The target is the phage ABA sandwich domain-containing protein from Brevibacillus laterosporus.

Target sequence: MTEQQIIETLATEVMGWVIQDDYRDHLNPRKIYFDEINSKWIGYVEDWNPLEDLNHAFEVVEKLRGSISILVESFPDGYEGLARKEFGDCRVLAEISAKTPQEAICKAAMEAVTQSSWSRNNA

Starting minibinder sequence: DEFAEELVRLAEEIFRENPDDYREYLRIKEGVEPGDEVTIYFDLFKSPRGYWRLSLRIVVKGRQYDFLFRLSRRQARKMKRFVRRLERWLERQ

Here is the predicted structure of the unmutated complex.
């Protein structure tokens, strides 16, 4: 998957946001993320990047709480991200090597939700 | 049964080499009363960096305790052997 595909999948499948056209600016129409459940405008699609912004990556972690536990381990040469079910059996859903903690988080979360039915159960 | 007892023995060897986790394990063990149901889940897997890990979950009195270990070569060998024996036994059932 491309980085943009990972970002959009996390936004839609984990965060539960939808992508909409923003028609409020006729001169610069843009795509936004919208939270239908809470009726909230989130932001422009290009402004949310959990692969680069650790605060955005932690939004993914917070959303998964109660379902999937994310662990990050540091090494001299990088990071390792791990995802496992928070309850029930303790099978590891994902384990990822990455150069940054954000990448470790995002890629572990992405793989975990792909292997589980998380997004369907939380929509 | 014999597999559950062996798992506990193997897990205790691993706990003893991890002092903070061992302290928590002892606290859990002290809280177990006769007749309490104790469930242990585990997953033995290999890290992308090539070392073996054990994911372990203890559930007792409605509380859940999670552990994640990096195994020595000796511990990994013992756990792999245990898992193979358990899998063979399950296939015959």
């Amino acid at each position: 998957m491309t980085e943009q595909q990972i970002i959009e999948t996390l936004a839609t499948e984990v965060m539960g946001w939808v992508i909409q056209d923003d028609y409020r600016d006729h001169l610069n129409p843009r795509k936004i993320y919208f939270d239908e459940i809470n009726s909230k405008w989130i932001g422009y699609v290009e402004d949310w990047n959990p692969l680069e912004d650790l605060n955005h990556a932690f939004e993914v972690v917070e959303k998964l709480r109660g379902s999937i536990s994310i662990l990050v381990e540091s090494f001299p040469d990088g990071y390792e991200g791990l995802a496992r079910k928070e309850f029930g059996d303790c099978r590891v859903l994902a384990e990822i090597s990455a150069k940054t903690p954000q990448e470790a988080i995002c890629k572990a979360a992405m793989e975990a939700v792909t292997q589980s039915s998380w997004s369907r159960n939380n929509a | 049964d014999e597999f559950a007892e062996e798992l506990v023995r193997l897990a205790e060897e691993i706990f003893r080499e991890n002092p903070d986790d061992y302290r928590e394990y002892l606290r859990i063990k002290e809280g177990v009363e006769p007749g309490d149901e104790v469930t242990i889940y585990f997953d033995l897997f290999k890290s992308p960096r090539g070392y073996w890990r054990l994911s372990l979950r203890i559930v007792v009195k409605g509380r859940q305790y999670d552990f994640l270990f990096r195994l020595s070569r000796r511990q990994a060998r013992k756990m792999k052997r245990f898992v193979r024996r358990l899998e063979r036994w399950l296939e015959r059932q």

All structures and binding effects described here are computed, not measured.

## Mutant 1: P48R

Binder P48 sits in a loop and rests against target E95. With P48R, the binder is predicted to bind about as tightly as the parent sequence, here the starting design, which stays in place. R48 adds backbone hydrogen bonds with target E95, but binder F45 loses its contact with that residue and binder L68 leaves target L82. The gains and losses may cancel.

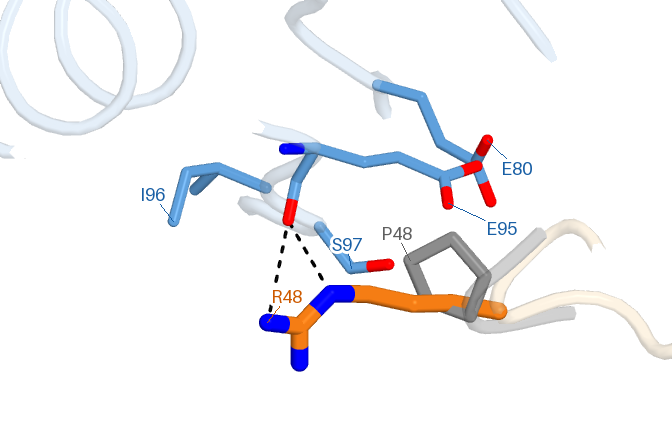
P48R near target E80, E95, I96 and S97, with the old side chain gray, the new one orange and target residues blue. Here and below, any dashes link polar atoms that lie close in one sampled model; some don't hold up in repeat predictions, and the text doesn't count them.

## Mutant 2: F45Y

F45, on the binder's first strand, lies against target L82, V92 and E95. Predicted binding after F45Y is weaker. The tyrosine keeps target V92 and hydrogen-bonds to E95 but gives up L82, suggesting that the polar bond does not repay the lost hydrophobic packing.

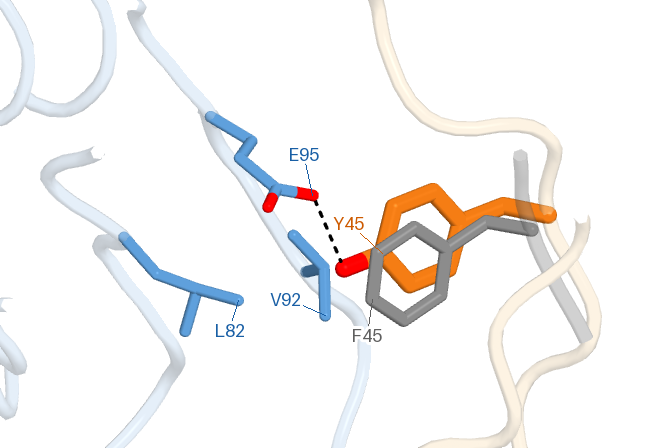
F45Y beside target L82, V92 and E95.

## Mutant 3: D43E, F45A, P48Y

First-strand binder D43 contacts target R91 and hydrogen-bonds to the V92 backbone. Binder F45 covers target L82, V92 and E95, the last shared with binder P48. This mutant shows a large loss of predicted affinity. No reliable bound arrangement emerges. Removing the aromatic ring is a plausible cause, though the other mutations may contribute.

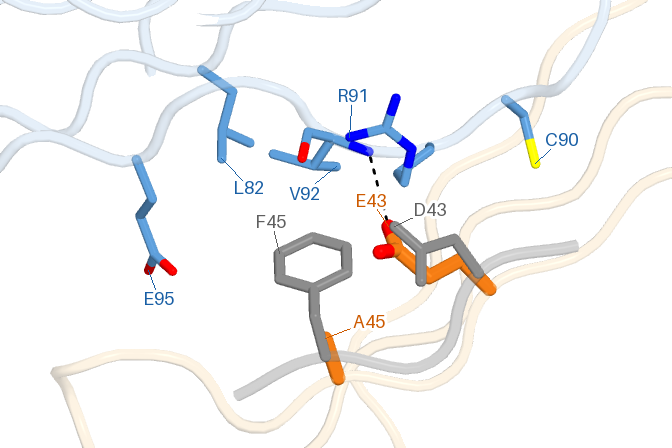
D43E and F45A with target L82, R91, V92 and E95.

## Mutant 4: D43N

D43N replaces the binder carboxylate beside target R91 and V92 with a neutral amide of similar size. In the model, it renders the binder less sticky toward the target. N43 only grazes target C90 and V92, and binder F67 loses its backbone hydrogen bond to target R84. The negative charge may help seat this strand beside the target's arginine.

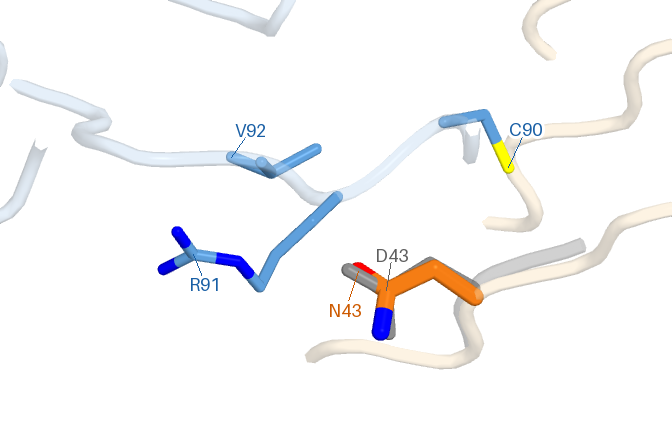
D43N beside target C90, R91 and V92.

## Mutant 5: F69L

Binder F69, on the third strand, has no lasting contact with the target. The F69L mutant's predicted affinity increases, and it becomes the parent sequence. The leucine makes no steady contact either, and binder D66 loses its salt bridge to target R84, so the contacts do not explain the gain.

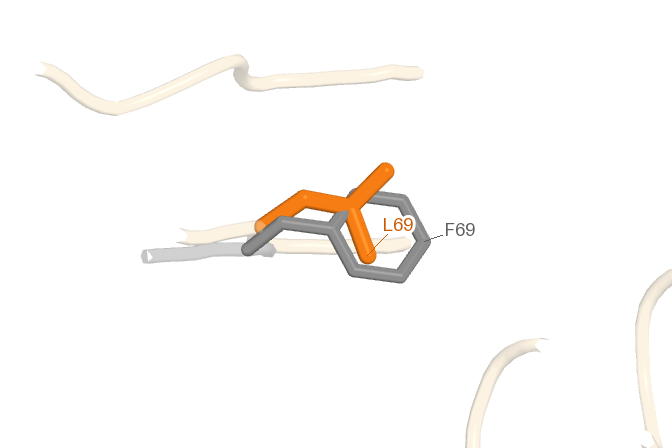
F69L, with no target residue close enough to be drawn.

## Mutant 6: F45Y

With L69 in place, binder F45 still meets target L82, V92 and E95. The F45Y mutant's modelled grip is looser than that of the parent sequence. Tyrosine again trades packing against target L82 for a hydrogen bond to E95, apparently a poor exchange. Binder S47 also loses its hydrogen bond to target E80.

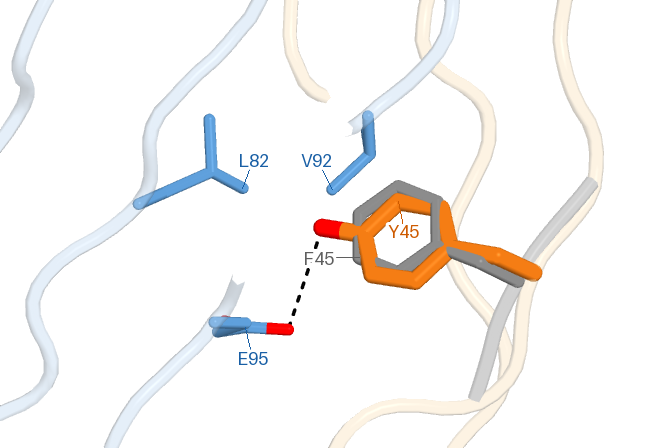
F45Y among target L82, V92 and E95.

## Mutant 7: K46F, R53L, R70H

R53, on the binder's second strand, forms salt bridges with target E73, E80 and E95. Binder K46 and R70 merely brush target E95 and F75, respectively. Together the mutations yield a far looser predicted binder than the parent sequence, with no well-defined complex. Stripping positive charge from a surface facing several glutamates is a likely cause, although no mutation is tested separately.

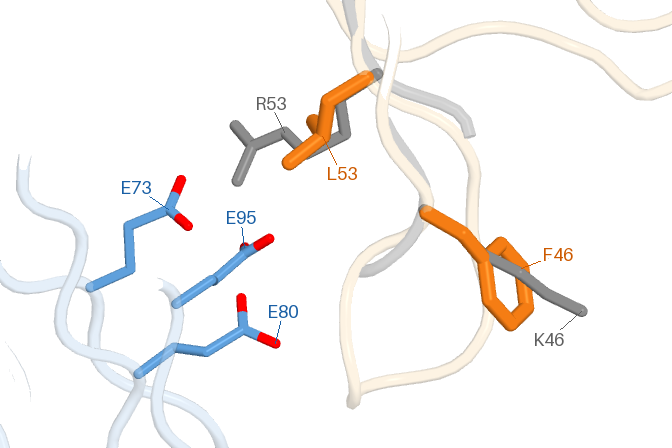
K46F and R53L laid onto the earlier design's pose, near target E73, E80 and E95.

## Mutant 8: R49L, L56W, Q64V

Binder loop residue R49 lies along target F75 and E80 and pairs with D77. Second-strand binder L56 skims target R84 and C90, while third-strand binder Q64 hydrogen-bonds to the target's E86 backbone and touches its F87. Computed binding after these mutations is much weaker. The binder cannot be placed with confidence, perhaps because leucine cannot form the salt bridge and valine's side chain cannot supply the hydrogen bond.

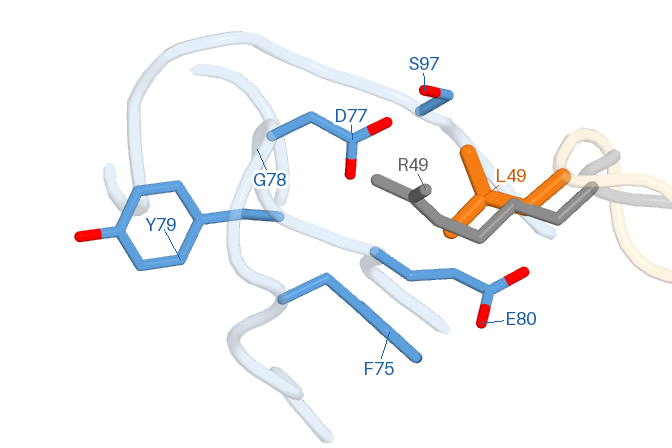
R49L near target F75, D77 and E80.

## Mutant 9: D43E, F45P, P48A, R49E

These mutations span the binder's first strand and the following loop. The old residues meet, in order, target R91 and V92; L82, V92 and E95; E95; and F75, D77 and E80. The result is a large loss of predicted affinity, and the bound geometry is uncertain. Proline may distort the strand while removing its aromatic contact, and binder E49 would face a like charge in target D77.

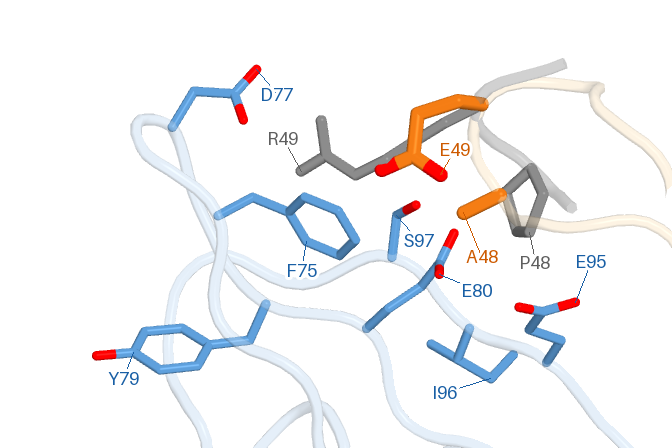
R49E and P48A laid onto the earlier design's pose, near target F75, D77, E80 and E95.

## Mutant 10: L44P, F45Y, Y51L, L90E

Binder L44, on the first strand, and L90, on the third helix, make no steady target contact. Binder F45 covers target L82, V92 and E95, while second-strand binder Y51 only grazes target E73, F75 and E80. In the prediction, the combination renders the binder stickier, and all four mutations enter the parent sequence.

Here binder Y45 keeps both target L82 and V92. Binder L51 settles against target F75, binder P48 reaches target S97, and binder R49 gains a backbone hydrogen bond to target E80. The accompanying changes may let tyrosine fit as it does not alone, but no single mutation can take the credit.

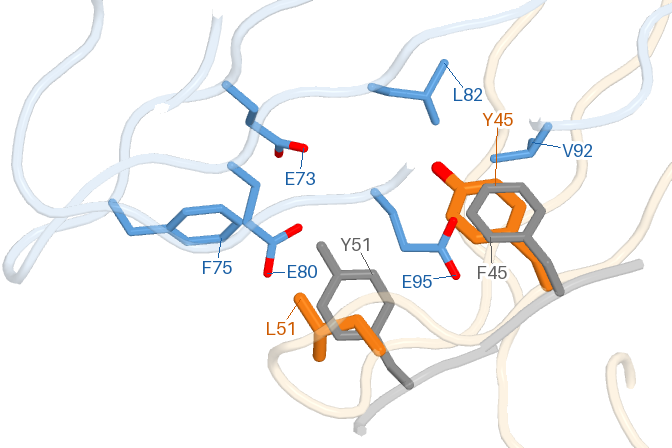
F45Y and Y51L with target F75, E80, L82 and V92.

## Mutant 11: P48R

Binder P48 now touches target E80, E95, I96 and S97. The P48R mutant's predicted affinity is roughly maintained, and the parent sequence is unchanged. Arginine forms a salt bridge and backbone hydrogen bonds with target E95 and still touches I96. Losing the packing against target E80 and S97, along with binder R49's backbone bond to E80, may offset these gains.

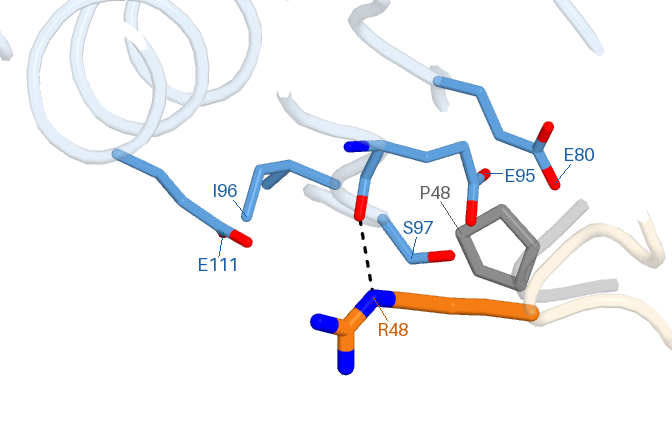
P48R near target E80, E95, I96 and S97.

## Mutant 12: S55N, D66P, L68A

Second-strand binder S55 hydrogen-bonds to target R84 and the C90 backbone. On the binder's third strand, D66 lightly touches target R84 and E86, and L68 leans on target L82. This mutant's predicted grip is far looser than before, and no dependable pose is found. Asparagine may crowd the serine's site, proline may disturb the strand, and alanine offers less hydrophobic surface, but these effects cannot be separated.

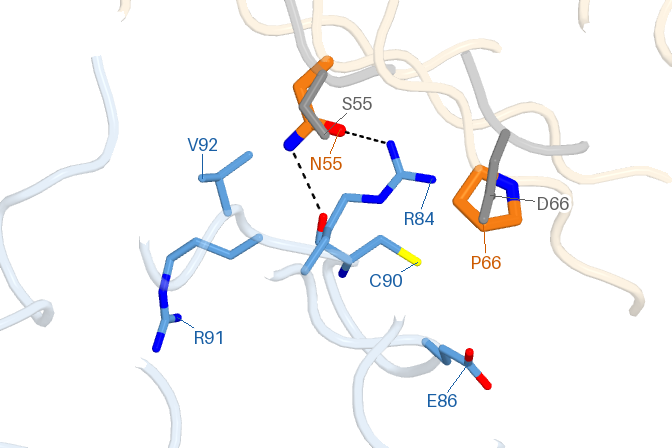
S55N and D66P beside target R84, E86 and C90.

## Mutant 13: P48R, F67Y, Q75N

Binder P48 contacts target E80, E95, I96 and S97, and third-strand binder F67 bonds through its backbone to target R84. Binder Q75, on the third helix, has no stable target contact. The combination gives a tighter predicted binder than the parent sequence and replaces it.

R48 engages target E95 and I96 as in mutant 11, again at the cost of binder R49's backbone bond. Binder Y67 keeps the bond to target R84, and N75 gains no contact. Since P48R alone is about neutral, the gain probably involves one or both of the other mutations, in a way the contacts do not reveal.

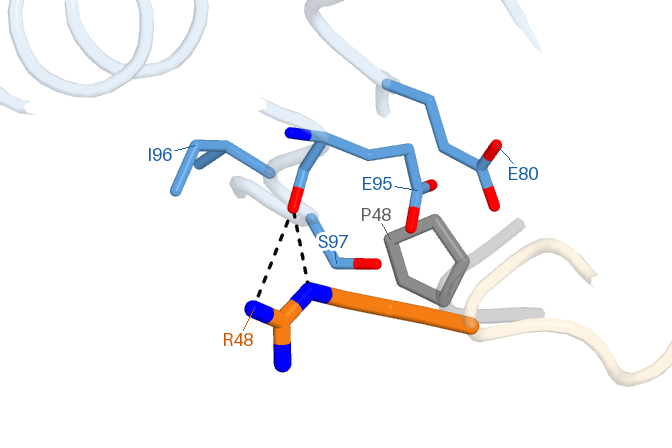
P48R with target E80, E95, I96 and S97.

## Mutant 14: Y45F, R48G, R49V, D66Q

Binder Y45 covers target L82 and V92, binder R48 and R49 pair with target E95 and D77, and binder D66 skims target R84 and E86. Predicted binding after these mutations is much weaker. The model finds no convincing complex. Losing both loop salt bridges is a reasonable explanation, and glycine may also make the loop more flexible.

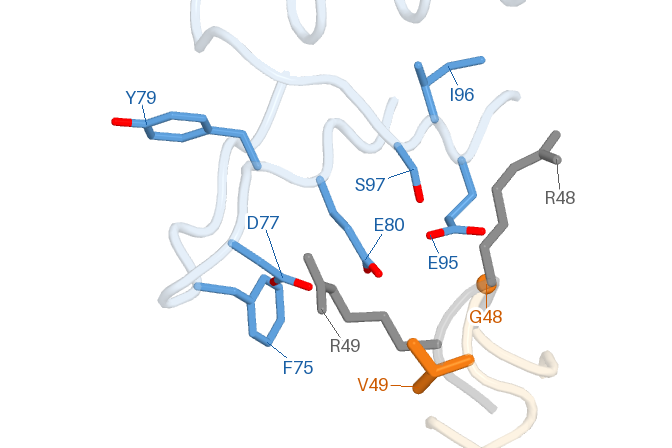
R49V and R48G laid onto the earlier design's pose, near target F75, D77, E80 and E95.

## Mutant 15: D43E

D43E adds a methylene group to the binder residue that contacts target R91 and the V92 backbone. The mutant shows a loss of predicted affinity. Glutamate keeps both interactions, so the contacts give no clear cause. Taken with D43N, the result suggests that both the charge and the short reach of aspartate matter.

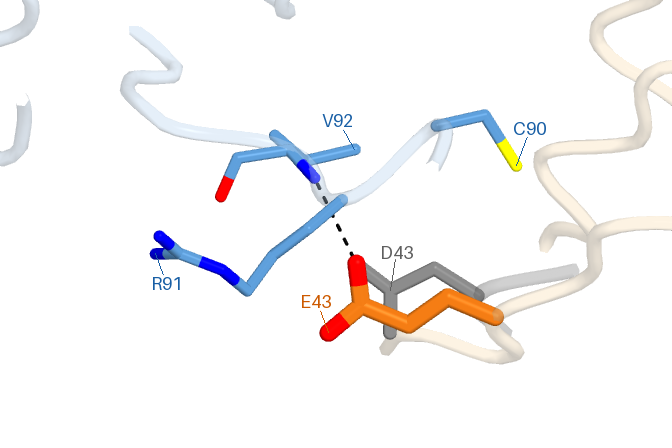
D43E beside target C90, R91 and V92.

## Mutant 16: Y45L

Binder Y45 spans target L82 and V92. In the model, Y45L renders the binder far less sticky. Leucine holds only target V92, and binder R48 loses a backbone hydrogen bond to target E95. Contacts gained between binder L51 and target F75, and between binder R53 and target E80, do not compensate. Hydrophobicity alone seems insufficient, and covering this patch probably takes a broad ring.

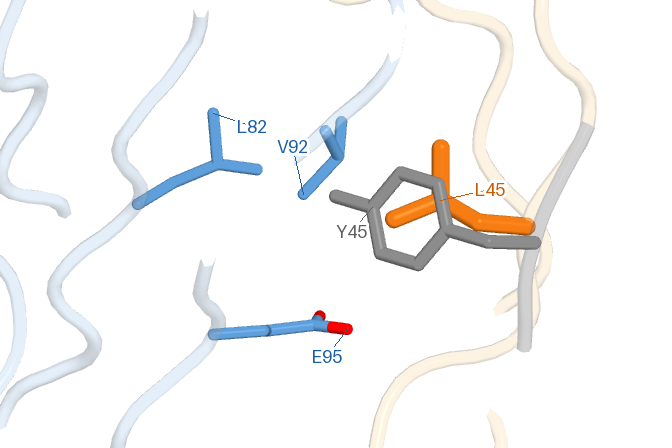
Y45L with target L82, V92 and E95.

## Mutant 17: R9E, F42P, R48E, Y67F

Binder R9, on the first helix, makes no steady target contact, and first-strand F42 just brushes target C90. Binder R48 engages target E95 and I96, and binder Y67 bonds through its backbone to target R84. This mutant's predicted affinity decreases.

Binder E48 keeps a backbone bond to target E95 and adds hydrogen bonds to S97, but brings its negative charge close to E95. Binder F67 retains its backbone bond, while E9 and P42 have no lasting target contact. Charge repulsion may contribute, as may the strand proline or the lost hydroxyl.

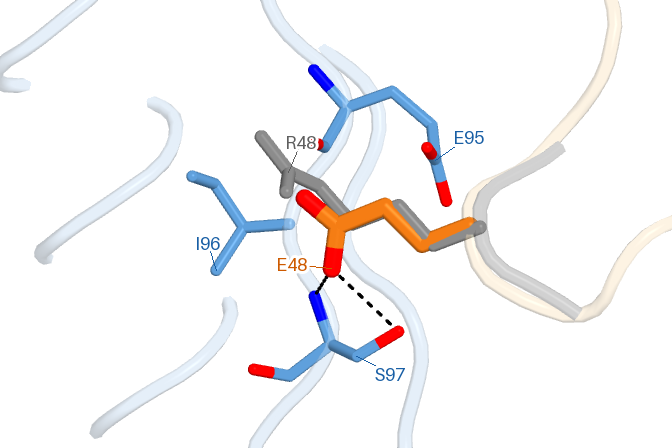
R48E near target E95, I96 and S97.

## Mutant 18: Y67E

Binder Y67 meets the target through a backbone hydrogen bond to R84. The Y67E mutant's computed grip is looser than before. That bond survives, leaving the loss unexplained by contacts. An aromatic side chain may support the binder's own sheet better than glutamate does.

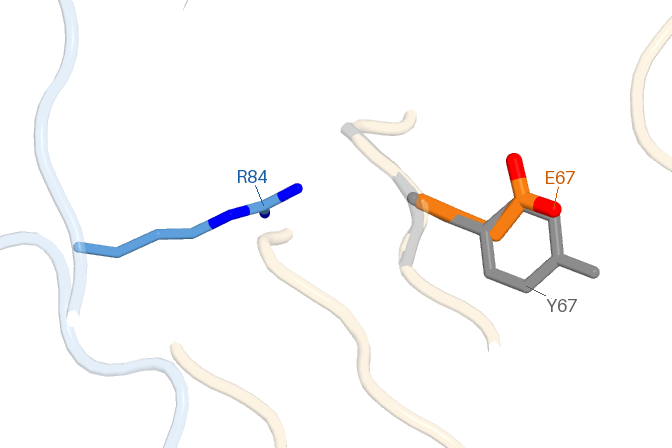
Y67E beside target R84.

## Mutant 19: Y41T, F42I, R49M, R53N

On the binder's first strand, Y41 rests on target G88 and D89, and F42 grazes target C90. Binder R49 touches target F75 and E80 and pairs with D77, while binder R53 pairs with target E73. These mutations give a far looser predicted binder than the parent sequence, with no trustworthy pose. Removing both salt bridges is a likely factor, possibly compounded by the smaller side chain at position 41.

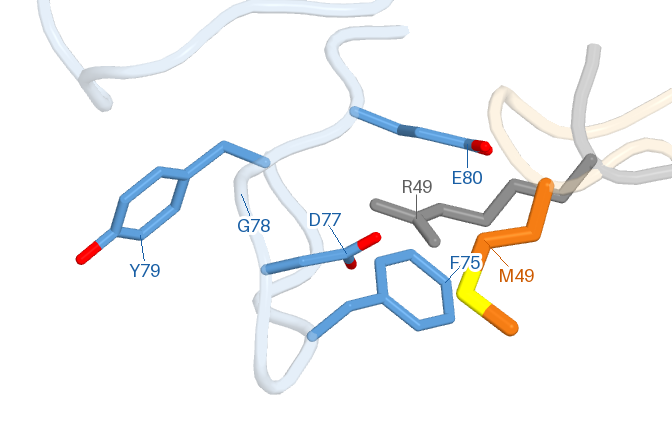
R49M laid onto the earlier design's pose, near target F75, D77 and E80.

## The resulting design

The best design is mutant 13, which carries L44P, F45Y, P48R, Y51L, F67Y, F69L, Q75N and L90E. It is predicted to bind far better than the starting design, with a confidently modelled interface.

Final sequence: DEFAEELVRLAEEIFRENPDDYREYLRIKEGVEPGDEVTIYFDPYKSRRGLWRLSLRIVVKGRQYDYLLRLSRRNARKMKRFVRRLERWEERQ

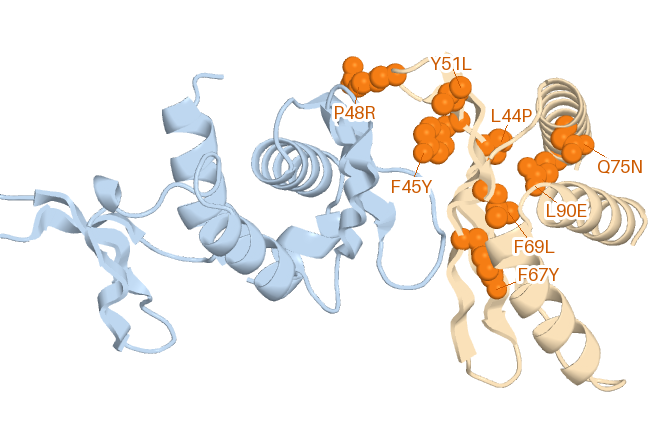
The whole final complex, with the target pale blue, the binder pale orange and side chains that differ from the start as orange spheres.

The predictions favor a binder sheet that combines hydrophobic packing with complementary charge. Binder position 45 does best with an aromatic ring covering both target L82 and V92, and tyrosine serves only in a setting that preserves the L82 contact. Position 43 prefers aspartate beside target R91 and V92, and position 67 prefers tyrosine to glutamate. Arginines at binder positions 49 and 53 suit target D77 and E73, though the evidence comes from combined mutations. Binder R48 pairs with target E95 but alone does about as well as proline.

Binder Y41, S55, R57 and Q64 complete the modelled interface along target R84 to C90, largely through hydrogen bonds to its backbone, while binder L68 adds packing on target L82. Leucine is favored over phenylalanine at binder position 69 despite making no steady target contact. The predictions argue against shrinking the ring at 45, neutralizing or lengthening D43, and removing or reversing the positive charges that face the target's acidic residues.